A phenylalanine on a helix marks one side of the site we are aiming at, on a bacterial SCP2 domain-containing protein. From that helix, the chain runs through a short strand to another helix bearing a tyrosine.

The target sequence: MRLSLLLFLLSVKLKMAAKTNEAFQNYIGTIELKILIKTANNRWGRLFVFDKGKVSSIGGANHISDAALVWSDPGSAFSVMLKGTEEASFNAAAKGKLKVEGMAYYIQWFNDAVKIIM

The starting minibinder, 86 residues long: MVTRELERPNYTIRVEGTLNPIPDKPGRYAFDFEVTVEDEEGRESYAWAVFDVDNPAKLREAVRKMGRRADRFVELADEARAEEEA

Predicted structure:
């Protein structure tokens, strides 16, 4: 529940930044990219779509993506994402709570994009 | 190009860094980092990108950074696994 709300609110912030934030607009440029954030059991997730300067999203975990952040459980996802630090993510990964599927460069790119709007 | 491995009785940690082309940037590469932890229950993988690389000096620096991150990740994963057994 909390994770789904967090992901939705993130999508709203990203959509607004694509329209109003010049630094964010310059950063995302014209990239075409799909980033999935989900839980390992596929119960919760959201697909973030970057399409030539526009951002949209689709709820759910069952989506094809270029890269995915996969959390062991929604509680770990919520607390680490809310903290928002690279150290928290790195520690979660070391503890087996977080993994990346696909090309990790895309995940780092997405995290850097989010940093712009924080 | 970067490989580290740690074997313990109950699990294995392997770190592998690879060089991949960056989409939409011809002639430029990212150095991707993947960490795999394998135990009796299965295999888990973690991956982190390092750099946008466009010349030999940046490539060497990226490889050194990947090596240091791999060493640190192995250490943290090993510690976390040891704590689980305690």
């Amino acid at each position: 529940m909390r994770l789904s709300l967090l992901l939705f609110l993130l999508s709203v912030k990203l959509k607004m930044a694509a329209k109003t934030n010049e630094a964010f607009q310059n950063y995302i440029g014209t990239i075409e990219l799909k980033i999935l954030i989900k839980t390992a059991n596929n119960r919760w997730g959201r697909l973030f779509v970057f399409d030539k300067g526009k951002v949209s999203s689709i709820g759910g975990a069952n989506h094809i993506s270029d890269a995915a952040l996969v959390w062991s459980d929604p509680g770990s996802a919520f607390s680490v994402m809310l903290k928002g630090t690279e150290e928290a993510s790195f520690n979660a990964a070391a503890k087996g709570k977080l993994k990346v599927e696909g090309m990790a460069y895309y995940i780092q790119w997405f995290n850097d994009a989010v940093k712009i709007i924080m | 190009m970067v490989t580290r491995e740690l074997e313990r009785p109950n699990y294995t940690i392997r770190v592998e860094g690879t060089l991949n082309p960056i989409p939409d940037k011809p002639g430029r590469y990212a150095f991707d980092f993947e960490v795999t932890v394998e135990d009796e229950e299965g295999r888990e993988s973690y991956a982190w990108a390092v750099f946008d690389v466009d010349n030999p000096a940046k490539l060497r620096e990226a490889v050194r950074k990947m090596g240091r991150r791999a060493d640190r990740f192995v250490e943290l994963a090993d510690e976390a696994r040891a704590e689980e057994e305690a």

The binder sets its helix against the target's F90, A94 and K95, and its sheet against L98, K99, V100 and Y105. Every residue named here from E86 upward is the target's, and all lower numbers are the binder's. Both the structures and the changes in binding come from a computational model, with nothing measured. We compare each mutant with the parent sequence, the best design so far.

## E34->K

The binder's E34, on its third strand, has no lasting contact with the target. Would reversing its charge help or hurt?

It helps predicted binding, and K34 joins the parent sequence. The lysine finds no steady partner either, so the contacts leave this gain unexplained.

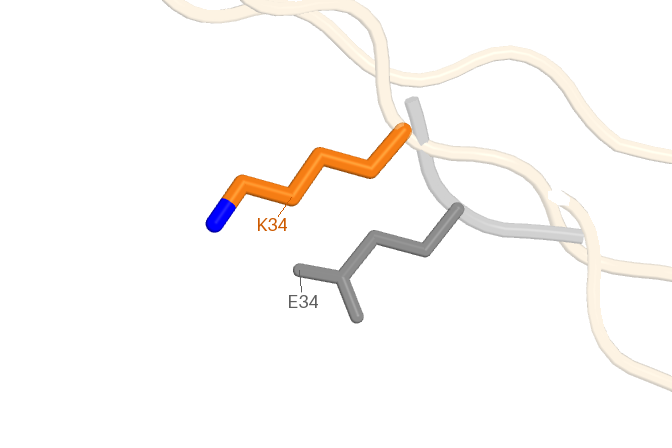
E34->K, with the old side chain gray and the new one orange; target residues, blue in the close-ups, are too distant to appear here. Only one of the repeated predictions is pictured each time, with dashes for its possible hydrogen bonds; the discussion ignores those that don't recur across predictions.

## E44->R/F51->H

On the fourth strand, E44 only grazes the target's L98 and K99, and F51 has no steady partner. Suppose I say that mutating both makes a better binder. Do you agree?

The prediction does, and both mutations are kept. The binder shifts, with R44 hydrogen bonding to the A94 backbone and resting against K95 and G96, while H51 meets Y105. Either mutation, or both, could be responsible.

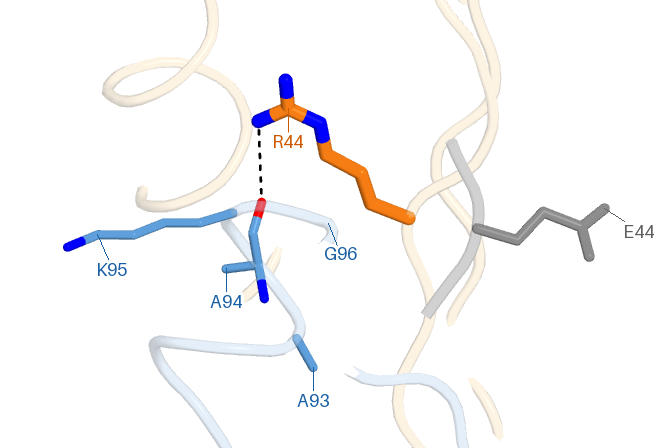
E44->R beside the target's A93, A94, K95 and G96.

## Y46->F

Y46, on the same strand, now hydrogen bonds to the target's E86 and lies against S89, F90, A93 and V100. Is binding diminished without its hydroxyl?

No, predicted binding is about the same, and the parent sequence stands. Phenylalanine keeps the packing and gives up the hydrogen bond, suggesting that the ring matters more in this arrangement.

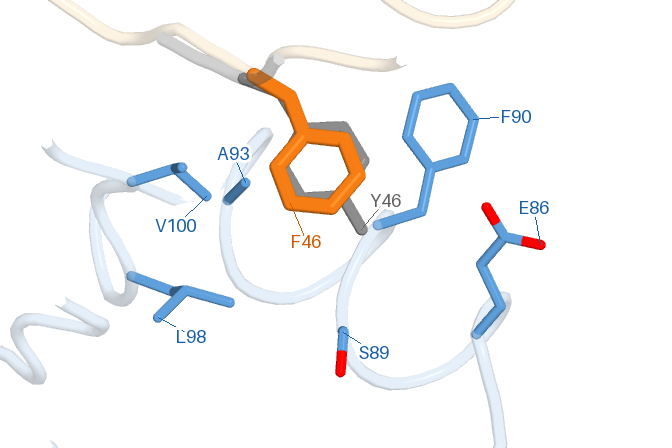
Y46->F among the target's E86, S89, F90, A93 and V100.

## D32->L

D32, on the third strand, touches the target's M103 and A104 and hydrogen bonds to the A104 backbone. With leucine there, is binding up, down or flat?

Down, by prediction, so D32 stays. Leucine leans on Y105 instead, and contacts elsewhere rearrange. Its side chain cannot accept a hydrogen bond, which probably costs the sheet an anchor.

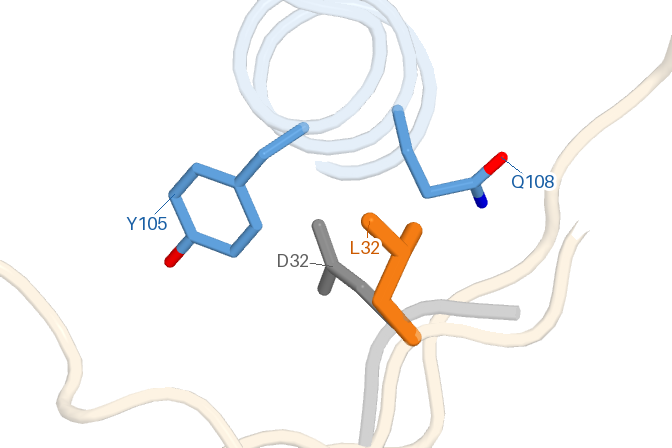
D32->L near the target's Y105 and Q108, with the old binder overlaid on the new pose.

## D52->V

D52, on the fourth strand, makes no steady contact with the target. Would valine help or hurt the interaction?

It helps greatly in the model, and V52 is carried forward. Valine settles against Y105 and the binder shifts again, bringing K34 to V100, E101 and the G102 backbone, while R44 lets go of A94. A nonpolar side chain plausibly suits the tyrosine ring better than a carboxylate does, though the repositioning may matter as much.

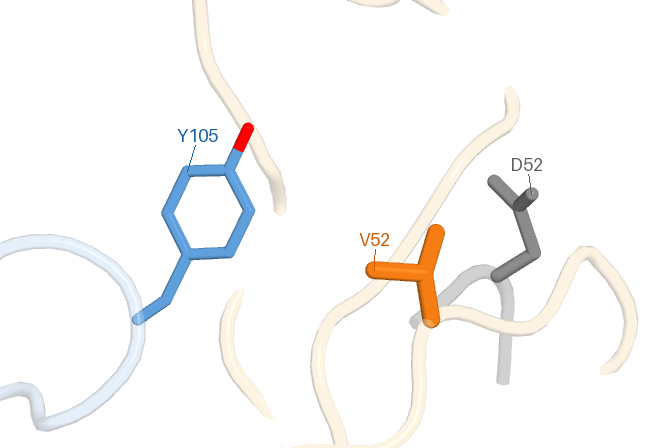
D52->V beside the target's Y105, with the old binder overlaid on the new pose.

## K34->Y/E84->Y

K34 now touches the target's V100 and E101 and hydrogen bonds to G102, while E84, on the binder's helix, forms a salt bridge with K95. Would you agree that two tyrosines should do better?

The model disagrees, predicting weaker binding, so neither is kept. Y34 hydrogen bonds to the G102 and A104 backbones and Y84 to N91, but the salt bridge is gone. That loss may outweigh the new bonds, although we cannot separate the mutations.

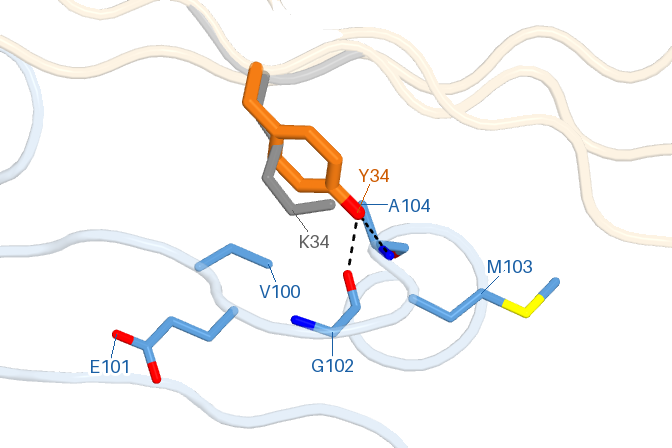
K34->Y along the target's V100 through A104.

## A80->S

A80, on the helix, rests against the target's K95. Does adding a hydroxyl diminish binding?

Yes, predicted binding falls, and alanine stays. Serine only brushes N91 and K95. A hydroxyl that sheds water without finding a partner is likely a poor trade for a small nonpolar contact.

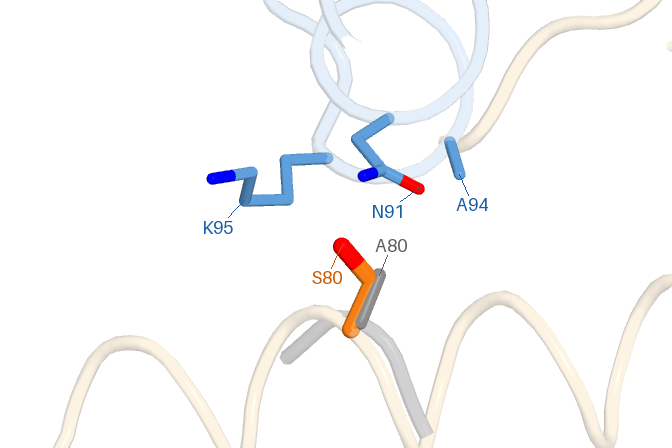
A80->S near the target's N91, A94 and K95.

## L76->G

One helical turn earlier, L76 sits against the target's F90. Take its side chain away: up, down or flat?

Computed binding goes down, and the mutant is dropped. Glycine has nothing with which to reach F90, and its flexibility may also loosen the helix.

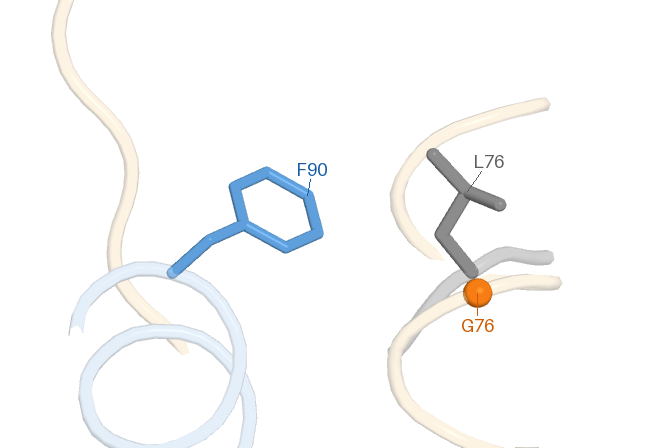
L76->G opposite the target's F90.

## F73->Y

F73, also on the helix, presses against the target's F90 and A94. Would a hydroxyl on its ring help or hurt?

It hurts predicted binding, so F73 remains. Tyrosine holds no steady contact, and the binder's E84 loses its salt bridge to K95. This nonpolar spot seems to accommodate a polar tip poorly.

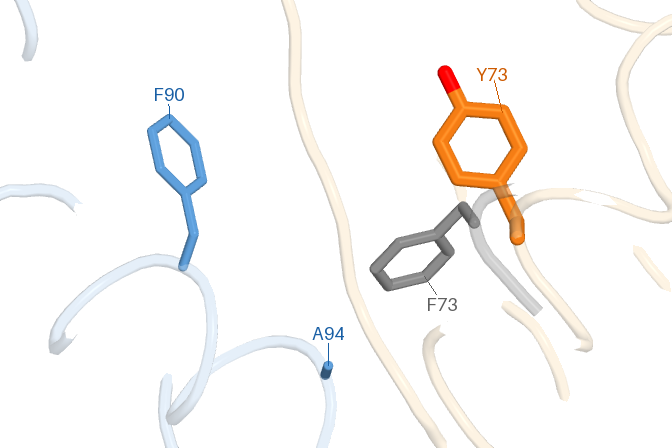
F73->Y with the target's F90 and A94.

## Y46->H/R81->H

Y46 now pairs backbone to backbone with the target's A93 and touches G96 and K99. On the helix, R81 lies along K95 and hydrogen bonds to its backbone. Say I claim that two histidines improve on them. Agree or disagree?

Disagree, since modelled binding is worse and both are discarded. H46 preserves the tyrosine's contacts, while H81 touches K95 without the hydrogen bond. Histidine's shorter reach at 81 is a reasonable suspect, but it is not tested alone.

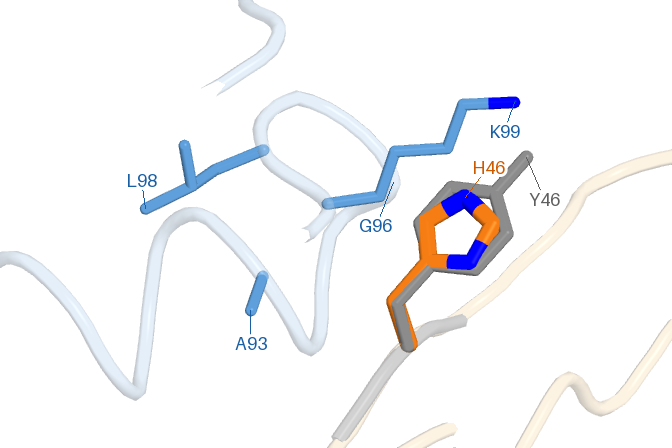
Y46->H beside the target's A93, G96, L98 and K99.

## W48->F/R81->K

From the fourth strand, W48 spans the target's A93, L98, K99, V100 and A104, while R81 holds K95. Both mutations are conservative. Is binding diminished?

Yes, sharply in the prediction, and neither is adopted. Phenylalanine reaches only V100 and A104, and lysine merely skims A94 and K95. The smaller ring and the missing backbone hydrogen bond may each contribute.

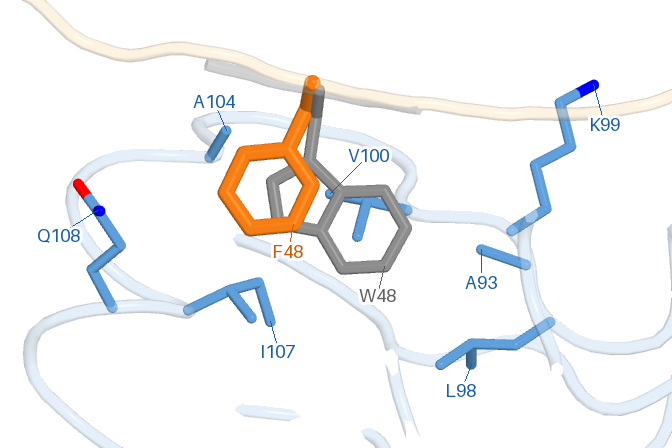
W48->F among the target's A93, L98, K99, V100 and A104.

## K25->E/F73->I

K25, in a binder loop, just grazes the target's Y105, and F73 meets F90 and A94. After both mutations, does binding rise, fall or hold?

It falls in the model, leaving the parent sequence unchanged. E25 grazes Y105 as before, but I73 loses touch with the target. Isoleucine may lack the ring's reach, though the charge reversal could also count.

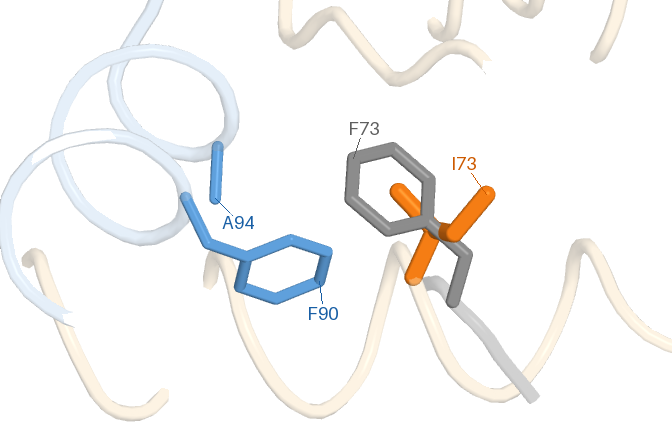
F73->I with the target's F90 and A94.

## W48->Q/R81->D

Return to W48, spread over the patch around the target's V100, and R81, bonded to the K95 backbone. Would glutamine and aspartate help or hurt?

They hurt predicted binding badly and are set aside. The model cannot place this binder reliably, so there are no new contacts to read. Losing a broad aromatic surface together with a long hydrogen bond donor is a plausible cause.

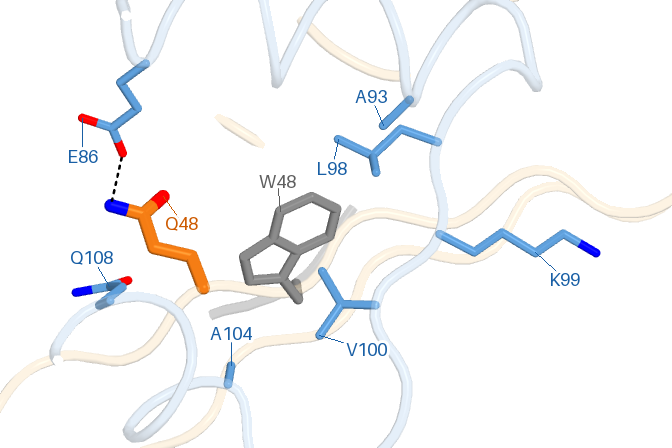
W48->Q with target residues including A93, L98, K99, V100 and A104.

## S45->R

S45, on the fourth strand, tucks against the target's A94 and hydrogen bonds to its backbone. Someone argues that arginine, with more donors, makes a better binder. Do you agree?

The prediction says it binds worse, and serine stays. Arginine still touches A94 but loses the bond, and the binder's F73 slips off A94. Its donors probably sit too far out to serve so close a partner.

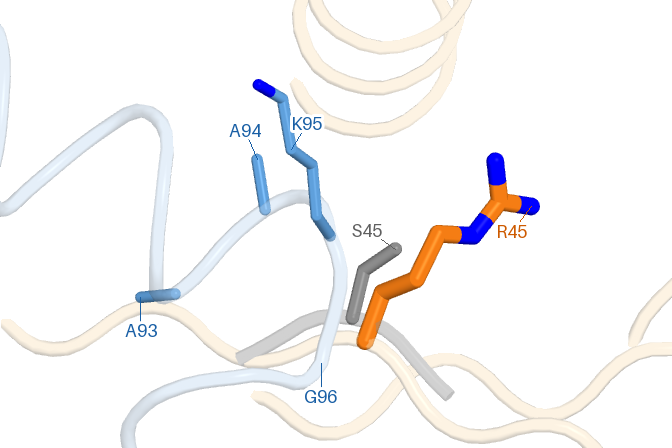
S45->R beside the target's A93, A94, K95 and G96.

## F73->N

Consider F73 again, against the target's F90 and A94. Is binding diminished with a small amide in its place?

Yes, the predicted loss is large, and F73 is retained. Asparagine makes no lasting contact, and the binder's R44 and S45 lose hydrogen bonds too. With tyrosine and isoleucine also losing contact, this position appears to need both shape and nonpolar character.

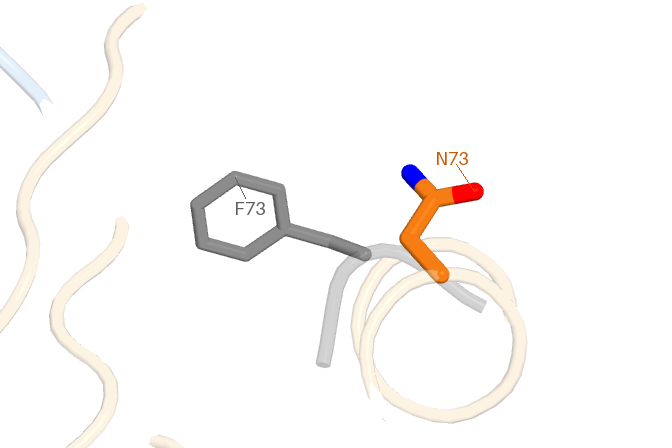
F73->N, with the old binder overlaid on the new pose and no target residue near enough to draw.

## S45->V

S45 offers its hydrogen bond to the target's A94 backbone, and valine is much nearer its size than arginine is. Up, down or flat?

Far down, as computed, so serine stays again. Valine touches A94 without bonding, and the binder's R81 comes away from K95. Both replacements lose the same hydrogen bond, which points to the value of a short, well-placed hydroxyl.

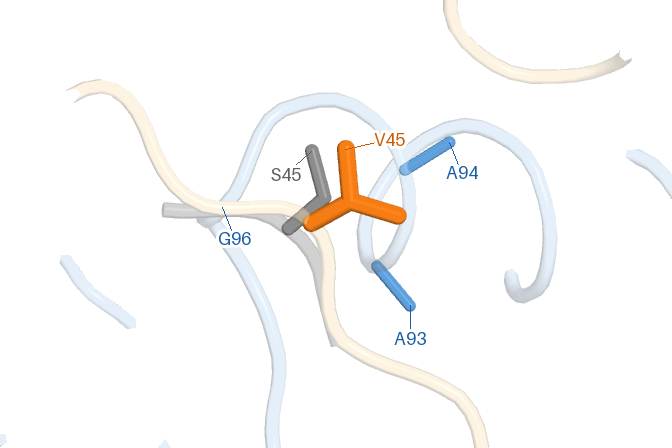
S45->V beside the target's A93, A94 and G96.

## R81->M/E84->L

R81 and E84 hold the target's K95 by its backbone and its charge, respectively. Would two nonpolar side chains help or hurt?

They hurt severely in the prediction, and neither is kept. Methionine has no steady contact, and leucine hardly reaches K95. This end of the helix probably depends on polar interactions, though we cannot apportion the loss.

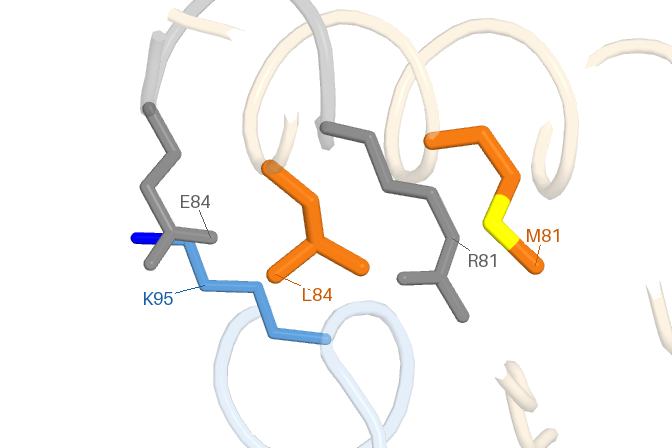
R81->M/E84->L around the target's K95, with the old binder overlaid on the new pose.

## N20->E/F73->L

N20, on the second strand, touches the target's M103, while F73 covers F90 and A94. If I call this double mutant the better binder, are you with me?

The model is not: predicted binding drops, and the parent sequence holds. E20 still meets M103, but L73 keeps only A94, and R81 loses its hydrogen bond to K95. Losing F90 fits the other mutations at 73, although E20 may share the blame.

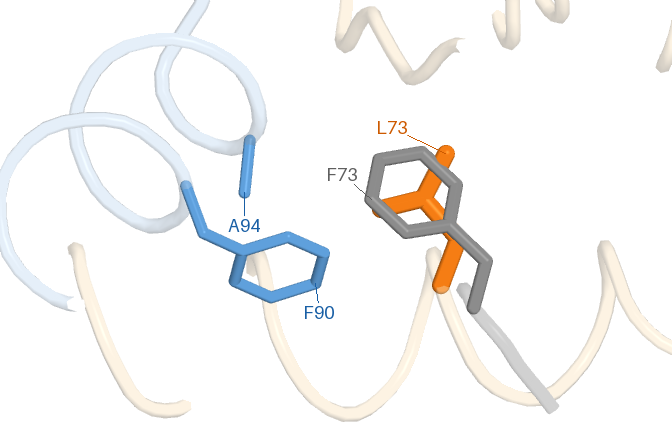
F73->L with the target's F90 and A94.

## A30->I/L76->F

A30, on the third strand, touches the target's Y105, and L76 touches F90. Is binding diminished when both side chains grow?

No, it is predicted to strengthen, and both mutations are kept. I30 stays on Y105 as the binder's I22 loses that contact, and F76 spreads across F90, N91 and A94. Fuller nonpolar packing is the likely reason, with neither mutation tested alone.

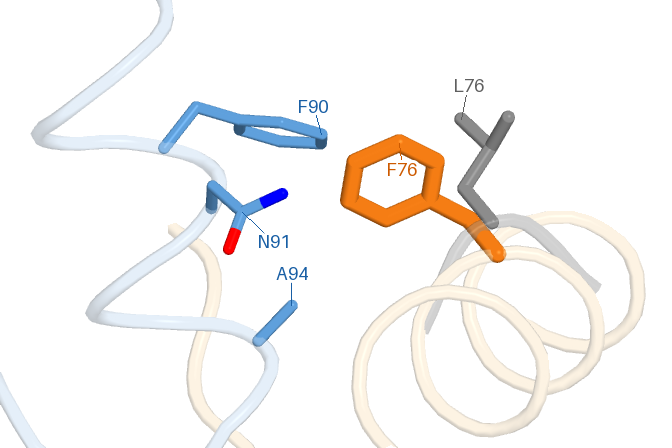
L76->F against the target's F90, N91 and A94.

## What does this target want?

The best design carries A30->I/E34->K/E44->R/F51->H/D52->V/L76->F. It is predicted to bind far better than the starting design, with a confidently modelled interface.

Its sequence: MVTRELERPNYTIRVEGTLNPIPDKPGRYIFDFKVTVEDEEGRRSYAWAVHVVDNPAKLREAVRKMGRRADRFVEFADEARAEEEA

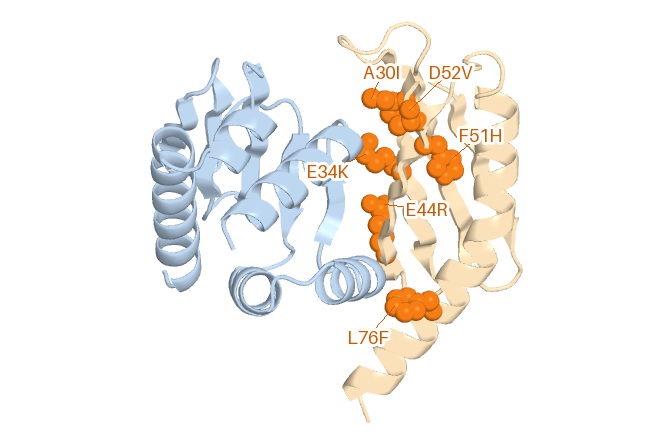
The final complex, with the target pale blue, the binder pale orange and side chains that differ from the start as orange spheres.

The predictions favor broad nonpolar contact in three places. Phenylalanines at binder positions 73 and 76 cover the target's F90 and A94, and tryptophan at 48 spans A93, L98, V100 and A104. Aliphatic side chains suit the region around Y105, which I30 and V50 touch in the final design. Valine at 52 brings a large predicted gain, although its own contact with Y105 is not evident in the final interface.

Around that packing, they favor precisely placed polar groups. The binder's D32, K34, S45 and R81 hydrogen bond to the target's backbone, Y46 pairs its own backbone with A93, and E84 forms salt bridges with K95 and K97. A small alanine at 80 fits beside K95. The evidence for I30, W48, F76, R81 and E84 comes from paired mutations, so their individual shares remain uncertain.

And what should you avoid? The predictions disfavor smaller or more polar side chains at 73, glycine at 76, serine at 80, and replacements that give up the hydrogen bonds at 32 and 45. Shrinking 48 or removing the polar hold on K95 also looks costly, even when a substitution seems conservative on paper.